Mutating a minibinder against a Neisseriaceae pyruvate kinase

The target was pyruvate kinase from Neisseriaceae, possibly a single domain of it: MNYWHMQIHPSGQAAEFAPHLAGILQRGIIGLGEWPQGAAAIRAFRETMQAGDIVAVKRGGQLVALVEVAGDAYTVSPDDDPDPHSRWMAHRRPVRVLDWADGSARIPHNRGTLVRCANADIDTSRIIRDWHHRVQAA

The starting minibinder was: RLRWRGLSPAERLALARAILAEMFDDGFDEPTRRRFAARLDADPDAFLEEVERFDRKNNGEIELPEQ

Folding the sequences together gives this model.
């Protein structure tokens, strides 16, 4: 089981997309688009991430939701998605929302669309692992 | 992780500018963006060193664009 953090928005459109993220997560979806520098992230999302993995969805230093990966990666053509706000997400995984962050939940600013929390001693990794443990204990 | 030190000076500058633009897209607050912007203006290589240090402190593994 791995822990991850992930920022979900079309490139250059974070502010415009932000109001739509919670609805997409409620549909049980996380995902990535296609971009020139994204091969490693897309590979990690498709091949290293597994069902049962835990993902903290964030926007900058603000936490949004904690989700559990519920299945395998799949691809979606833009022509097959009627929702213009999710149509950009070519690579997806089904998820279950475990918890929604409250408005005060913060983590250190981080860079990167998809990052594996490989070192449990780093503050970001500790915050995400502790959040998951609190959810499990409730 | 790609080491940026193998890039030409022009490529390093382009990478530094792309990273700064990503910080806007990544939701960094304005004081933090201003600090990194000033660092880039002063010395793009020092900016890239600071970004590496920031990434290691906060996460341990961060994907950088490949050339």
């Amino acid at each position: 089981m791995n822990y991850w953090h992930m920022q979900i928005h079309p490139s250059g459109q974070a502010a415009e997309f932000a109001p739509h993220l919670a609805g997409i997560l409620q549909r049980g979806i996380i995902g990535l688009g296609e971009w020139p520098q994204g091969a490693a992230a897309i590979r990690a999302f498709r091949e290293t991430m597994q069902a049962g993995d835990i993902v903290a969805v964030k926007r900058g230093g603000q936490l949004v939701a904690l989700v559990e990966v519920a299945g395998d990666a799949y691809t979606v053509s833009p022509d097959d998605d009627p929702d213009p706000h999710s149509r950009w997400m070519a690579h997806r995984r089904p998820v279950r929302v475990l918890d929604w962050a409250d408005g005060s939940a913060r983590i250190p600013h981080n860079r990167g669309t998809l990052v594996r929390c490989a070192n449990a001693d780093i503050d970001t990794s500790r915050i995400i692992r502790d959040w998951h443990h609190r959810v499990q204990a409730a | 992780r790609l080491r940026w030190r193998g890039l030409s000076p022009a490529e390093r500058l382009a990478l530094a500018r792309a990273i700064l633009a990503e910080m806007f897209d990544d939701g960094f607050d304005e004081p933090t963006r201003r600090r990194f912007a000033a660092r880039l203006d002063a010395d793009p290589d020092a900016f890239l060193e600071e970004v590496e240090r920031f990434d290691r402190k906060n996460n341990g593994e961060i994907e950088l664009p490949e050339q």

All structures, and all verdicts on a mutation's effect on binding, came from computation rather than experiment.

The first mutant changed N to V at position 58, in the binder's third helix, and was expected to be a stronger binder. Both residues hydrogen-bonded through their backbone to target T124, but valine also packed against target N110, suggesting that a compact nonpolar side chain suited this spot. Binder F54 gained packing against target N110 and R111, although binder E61 lost its salt bridge to target R116. This mutant became the baseline.

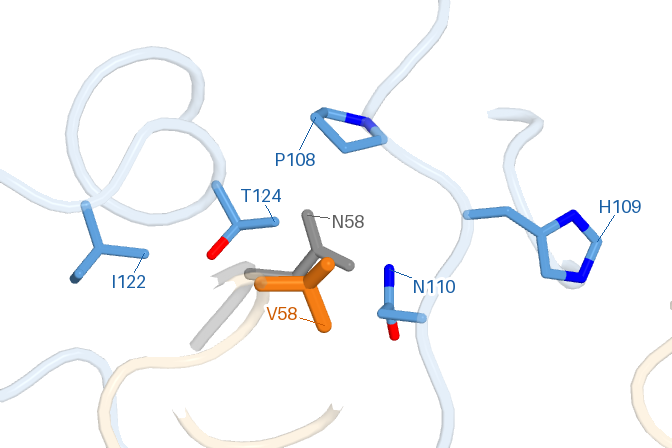
N to V at position 58 near target N110 and T124, with the old side chain gray, the new one orange and target residues blue. Throughout, dashed lines are the polar contacts of just the one model drawn; only those that persist from model to model count as bonds in the text.

L to K at position 64, in the binder's C-terminal loop, was predicted to be damaging. Leucine had only grazed target R111, and with lysine the complex could not be modelled reliably. A positive charge near the target's arginines may have been unfavorable.

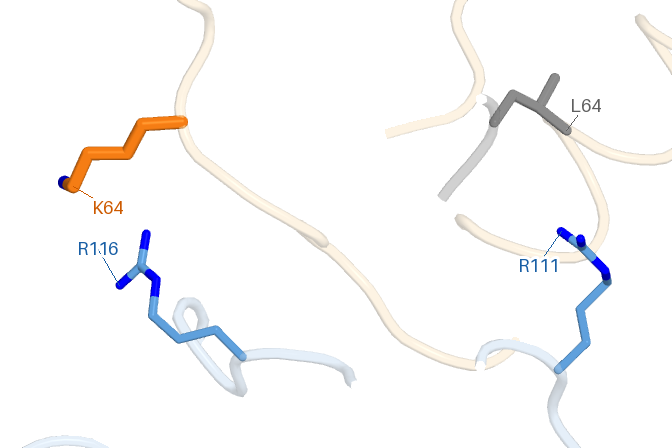
L to K at position 64, overlaid on the baseline pose, with target R111 and R116.

Changing D to E at position 55, in the third helix, gave what was expected to be a much weaker binder. Aspartate had packed against target R111 and formed a salt bridge with it, whereas glutamate yielded no dependable binding mode. Since the charge was preserved, side-chain length probably mattered too.

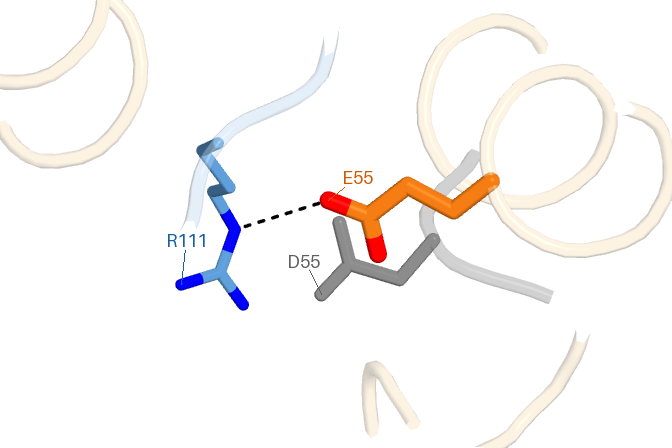
D to E at position 55, with target R111.

E to G at loop position 61 was predicted to be damaging. Glutamate had brushed target A118, and glycine brushed target V115 instead. Such faint contacts did not explain the result, though glycine may have loosened the loop.

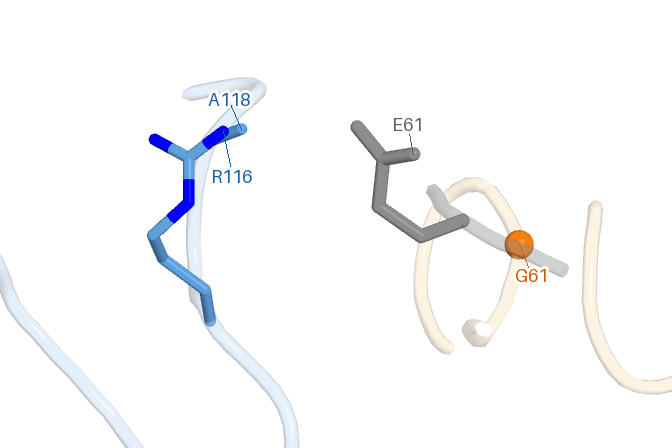
E to G at position 61, with target R116 and A118.

The next mutant combined E to S at position 22, P to V at position 44 and Q to T at position 67, and was predicted to be advantageous. In the first helix, S22 traded a salt bridge to target R111 for a hydrogen bond. Positions 44, in the third helix, and 67, at the C terminus, had no lasting target contact before or after. Binder D26 gained a hydrogen bond to the backbone of target G112, while binder D55 stopped packing on target R111. No single mutation could be credited, and all three entered the baseline.

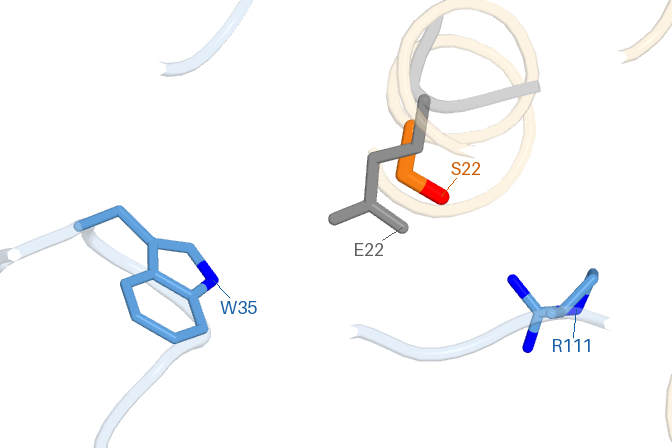
E to S at position 22, with target W35 and R111.

With V to Q at position 58, the design was expected to be a weaker binder. Glutamine kept valine's contacts with target N110 and T124 and added a hydrogen bond to the backbone of target H109. That bond may not have repaid the cost of desolvating and ordering a flexible polar side chain.

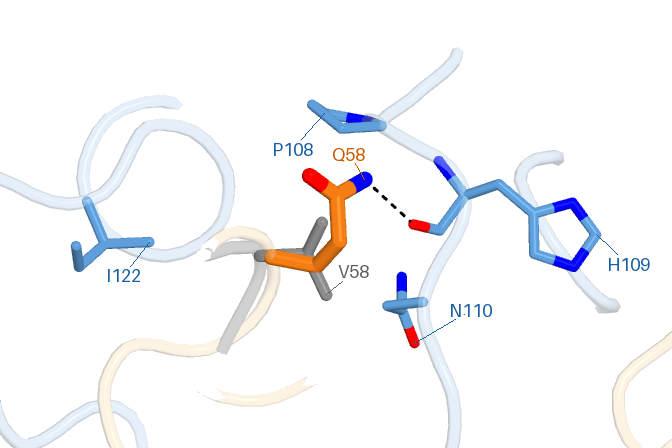
V to Q at position 58, with target P108, H109, N110 and I122.

F to L at position 24, D to M at position 55 and N to Q at position 59 were together predicted to be highly damaging. In the baseline, F24 lay against target G12, and D55 paired with target R111. N59, in the third helix, hydrogen-bonded to target H5 and the R111 backbone and packed against V115. The mutant had no trustworthy placement. Methionine could not form the salt bridge, but the other mutations may also have contributed.

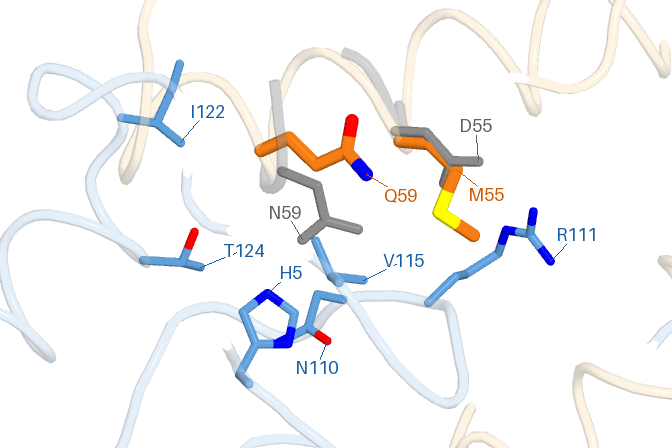
N to Q at position 59 and D to M at position 55, overlaid on the baseline pose, with target H5, R111 and V115.

A mutant carrying D to E at position 25, F to I at position 28 and V to E at position 58 was expected to be a far weaker binder. D25, in the first helix, had nestled against target H9 and S11 and hydrogen-bonded to the G12 backbone. Loop residue F28 had packed on target H109 and R111, and V58 on target N110. With no reliable model of the mutant complex, the effects of a longer acid, a lost ring and a new charge could not be separated.

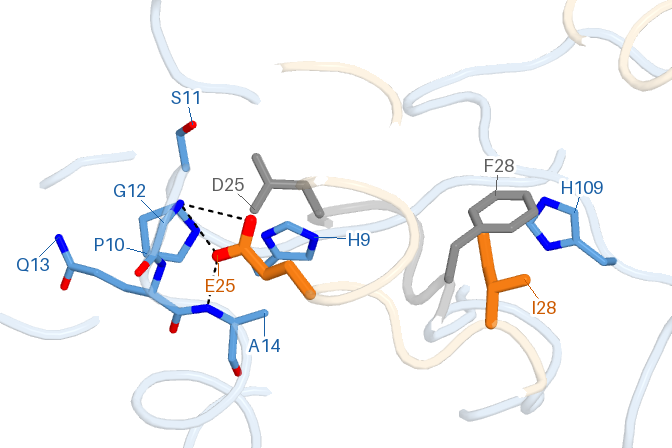
D to E at position 25 and F to I at position 28, with target H9, S11, G12 and H109.

N to Y at position 59 was predicted to be severely damaging on its own. Asparagine had bridged target H5 and the R111 backbone, while tyrosine left the binding mode uncertain. The bulky ring probably could not fit where the small amide had, or reproduce its hydrogen bonds.

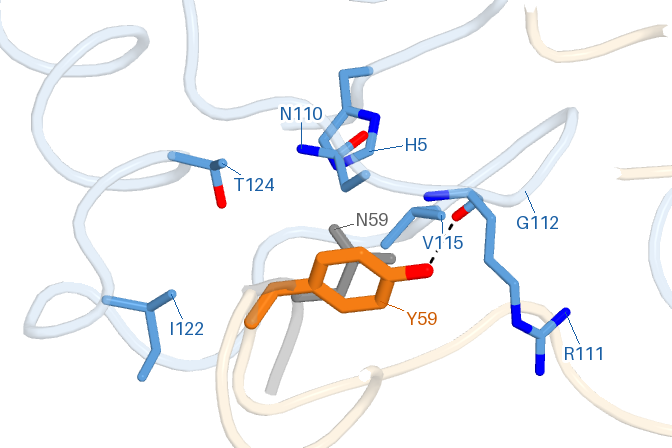
N to Y at position 59, with target H5, R111 and V115.

Changing F to M at both positions 24 and 28 produced an expected much weaker binder. The rings had rested on target G12 and on target H109 and R111, respectively, and no convincing complex emerged without them. Methionine is hydrophobic but lacks a flat face to lay against histidine or arginine, which may have mattered at position 28.

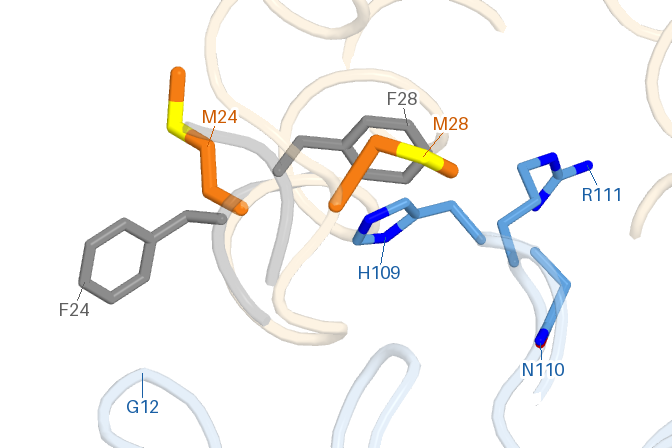
F to M at positions 24 and 28, with target G12, H109 and R111.

L to F at position 64 with E to I at position 66 was predicted to be advantageous. Neither original loop residue had held a consistent contact. Now F64 packed against target A40, while I66 packed against target G112 and hydrogen-bonded through its backbone to target R111. Binder T67 also gained a hydrogen bond to target W35. The larger hydrophobic surface apparently helped the tail settle onto the target, and both mutations joined the baseline.

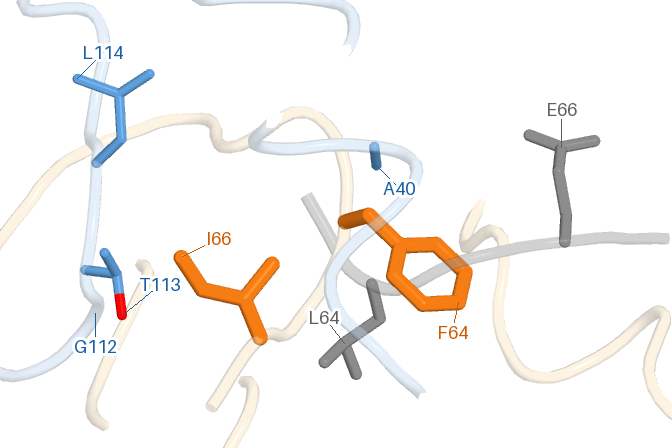
L to F at position 64 and E to I at position 66, with the old binder overlaid on the new pose, near target A40 and G112.

The pairing of V to E at position 58 and T to Q at position 67 was predicted to be very damaging. V58 had packed on target N110, and T67 had hydrogen-bonded to target W35 and T113 and packed on Q37. The mutant could not be placed with confidence. Either a charge at 58 or a longer side chain at 67 could have been responsible.

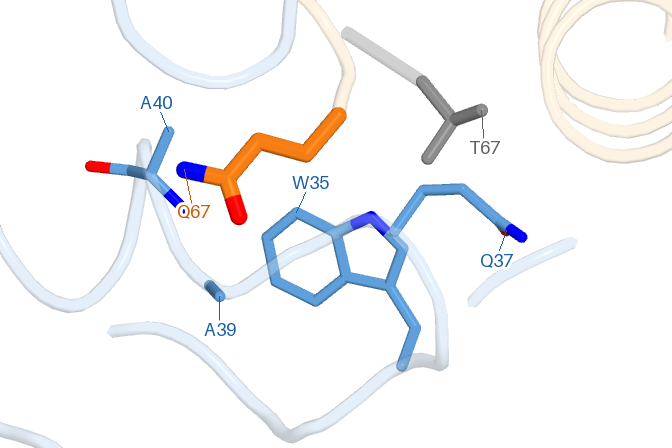
T to Q at position 67, overlaid on the baseline pose, with target W35, Q37 and A40.

D to L at position 25 plus I to S at position 66 was expected to make a much weaker binder. Leucine could not offer aspartate's hydrogen bond to the backbone of target G12, and serine had little of the nonpolar surface that isoleucine had laid on target G112. Either loss might explain why no credible complex was modelled.

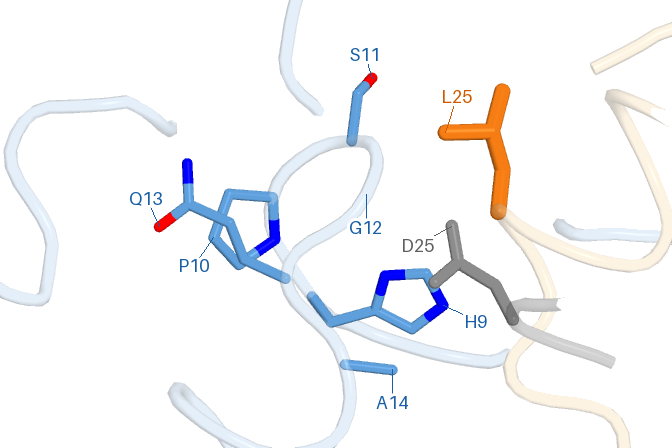
D to L at position 25, with target H9, G12 and A14.

Combining V to N at position 58, N to Q at position 59 and I to E at position 66 was predicted to be highly damaging. The mutant, whose binding mode was unresolved, undid earlier changes at positions that packed on target N110 and G112. It also lengthened the amide that had reached target H5, so the cause may have been shared.

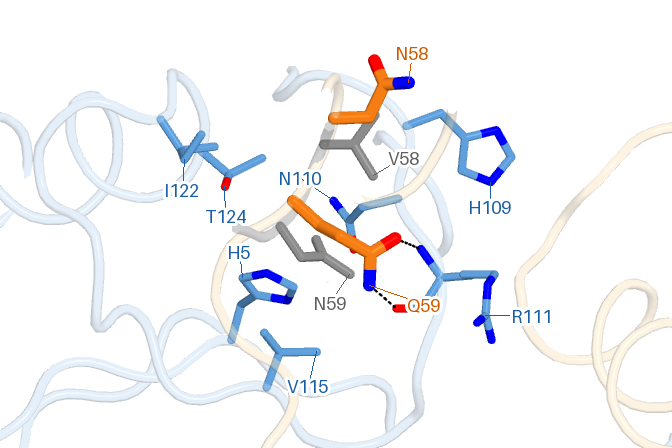
V to N at position 58 and N to Q at position 59, with target H5, N110 and R111.

F to K at position 24 with G to S at position 27 yielded an expected stronger binder. F24 had by then lost its target contact, and lysine made none. Loop residue G27 had skimmed target H109, and serine also skimmed target R59 and G60. These contacts explained little, but the neighboring binder D25 gained backbone hydrogen bonds to target Q7 and H9, hinting at an indirect effect. The pair was carried into the baseline.

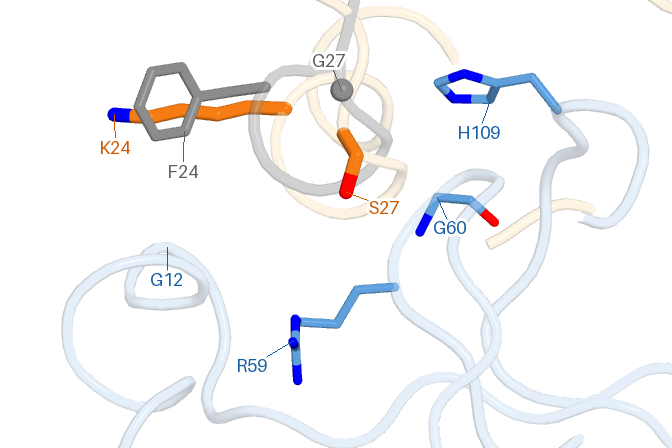
F to K at position 24 and G to S at position 27, with target G12, R59, G60 and H109.

D to A at position 25 and E to V at position 63 were jointly predicted to be severely damaging. The mutations removed the carboxylate that bonded to the backbone of target G12 and a salt bridge from the binder's tail to target R116. No dependable complex remained, and neither loss could be singled out.

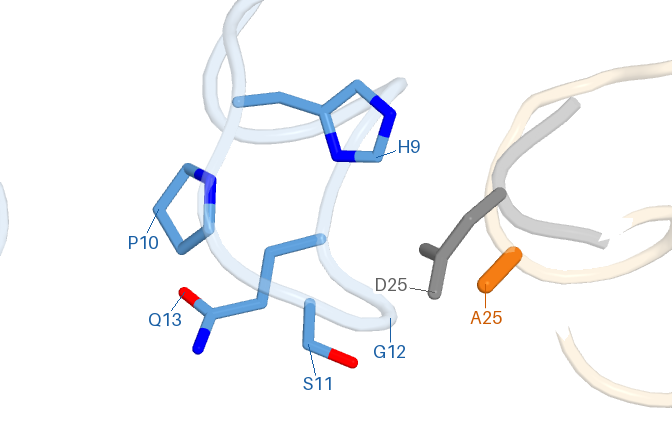
D to A at position 25, with target H9, S11 and G12.

The mutant with F to H at position 54 and K to D at position 57, both in the third helix, was expected to be a far weaker binder. Histidine exchanged phenylalanine's packing on target N110 and R111 for a hydrogen bond to the H109 backbone. Position 57 only grazed target I122 either way. Binder F64 also lost target W4, and binder T67 lost hydrogen bonds to target W35 and T113. Reduced packing at 54 was a plausible cause, though it was not tested alone.

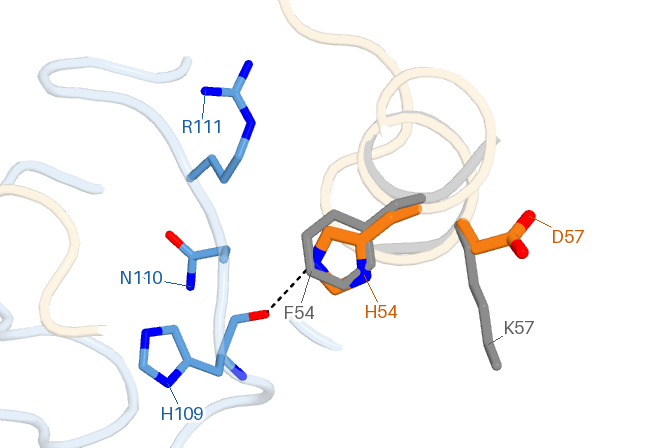
F to H at position 54 and K to D at position 57, with target H109, N110 and R111.

E to R at loop position 63 was predicted to be damaging. Glutamate had formed a salt bridge with target R116, whereas arginine packed on target V115 and hydrogen-bonded to target L114 and R111. Binder D26 also lost a salt bridge to target R111. The new contacts apparently did not compensate for the lost charge pairing.

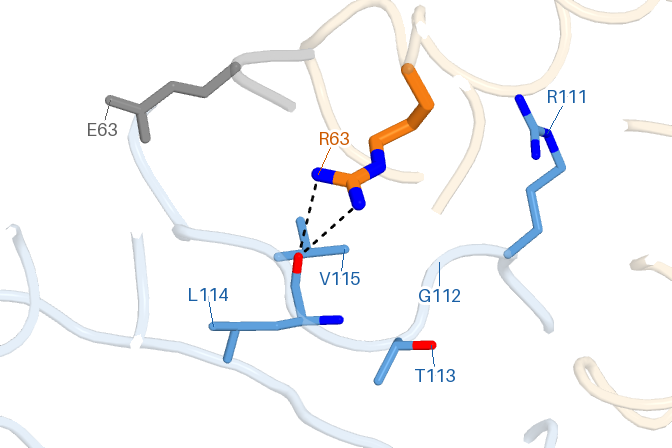
E to R at position 63, with the old binder overlaid on the new pose, near target R111, L114 and V115.

Returning F to L at position 64 gave an expected much weaker binder. Phenylalanine had packed against target W4, A40, A44 and R116, while leucine left no reliable placement. This isolated change suggested that the tail had come to depend on the large ring.

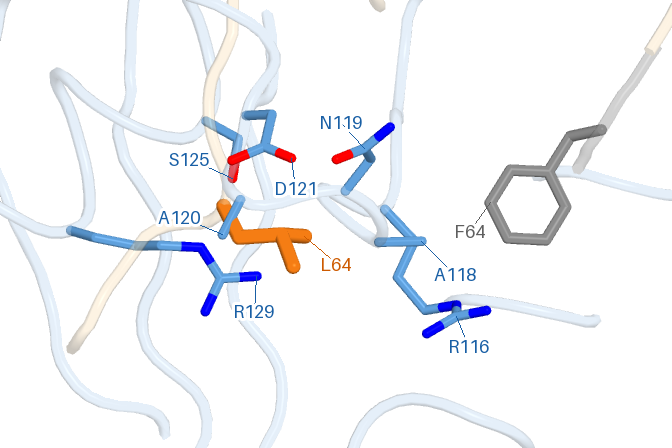
F to L at position 64, overlaid on the baseline pose, with target R116, A118 and N119.

The best design was the baseline established by F to K at position 24 and G to S at position 27. It also carried S22, V44, V58, F64, I66 and T67, had a confidently modelled interface, and was expected to be a far stronger binder than the start.

Its sequence was: RLRWRGLSPAERLALARAILASMKDDSFDEPTRRRFAARLDADVDAFLEEVERFDRKVNGEIEFPIT

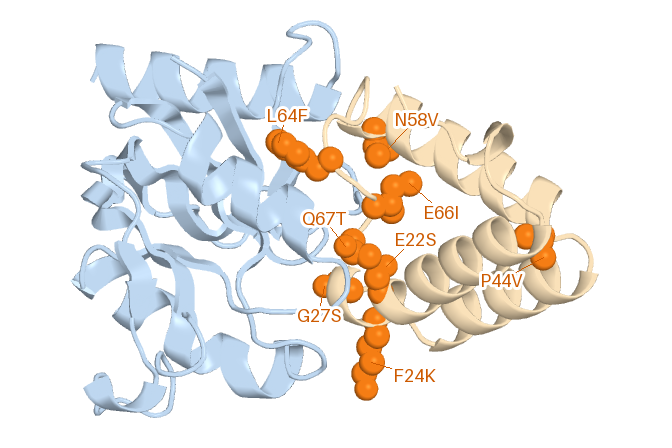
The final complex, with the target pale blue, the binder pale orange and side chains differing from the start as orange spheres.

Overall, the predictions favored a binder that surrounded the target's H109 to G112 loop, with aspartates at 26 and 55 pairing with target R111 and phenylalanines at 28 and 54 packing alongside. They favored a compact nonpolar valine at 58 against target N110, a short amide at 59 for target H5, and aspartate at 25 against the target's H9 to G12 loop. In the tail, they favored an acid at 63 for target R116, an aromatic ring at 64 near target W4, A40 and A44, a hydrophobic residue at 66 and threonine at 67. Positions 25, 28, 54, 66 and 67 were changed only in combinations, and 26 never, so those preferences were less certain. The changes predicted to be worth avoiding were larger side chains at 55 or 59, glycine at 61, positive charges at 63 or 64, and trading close nonpolar packing for an extra hydrogen bond.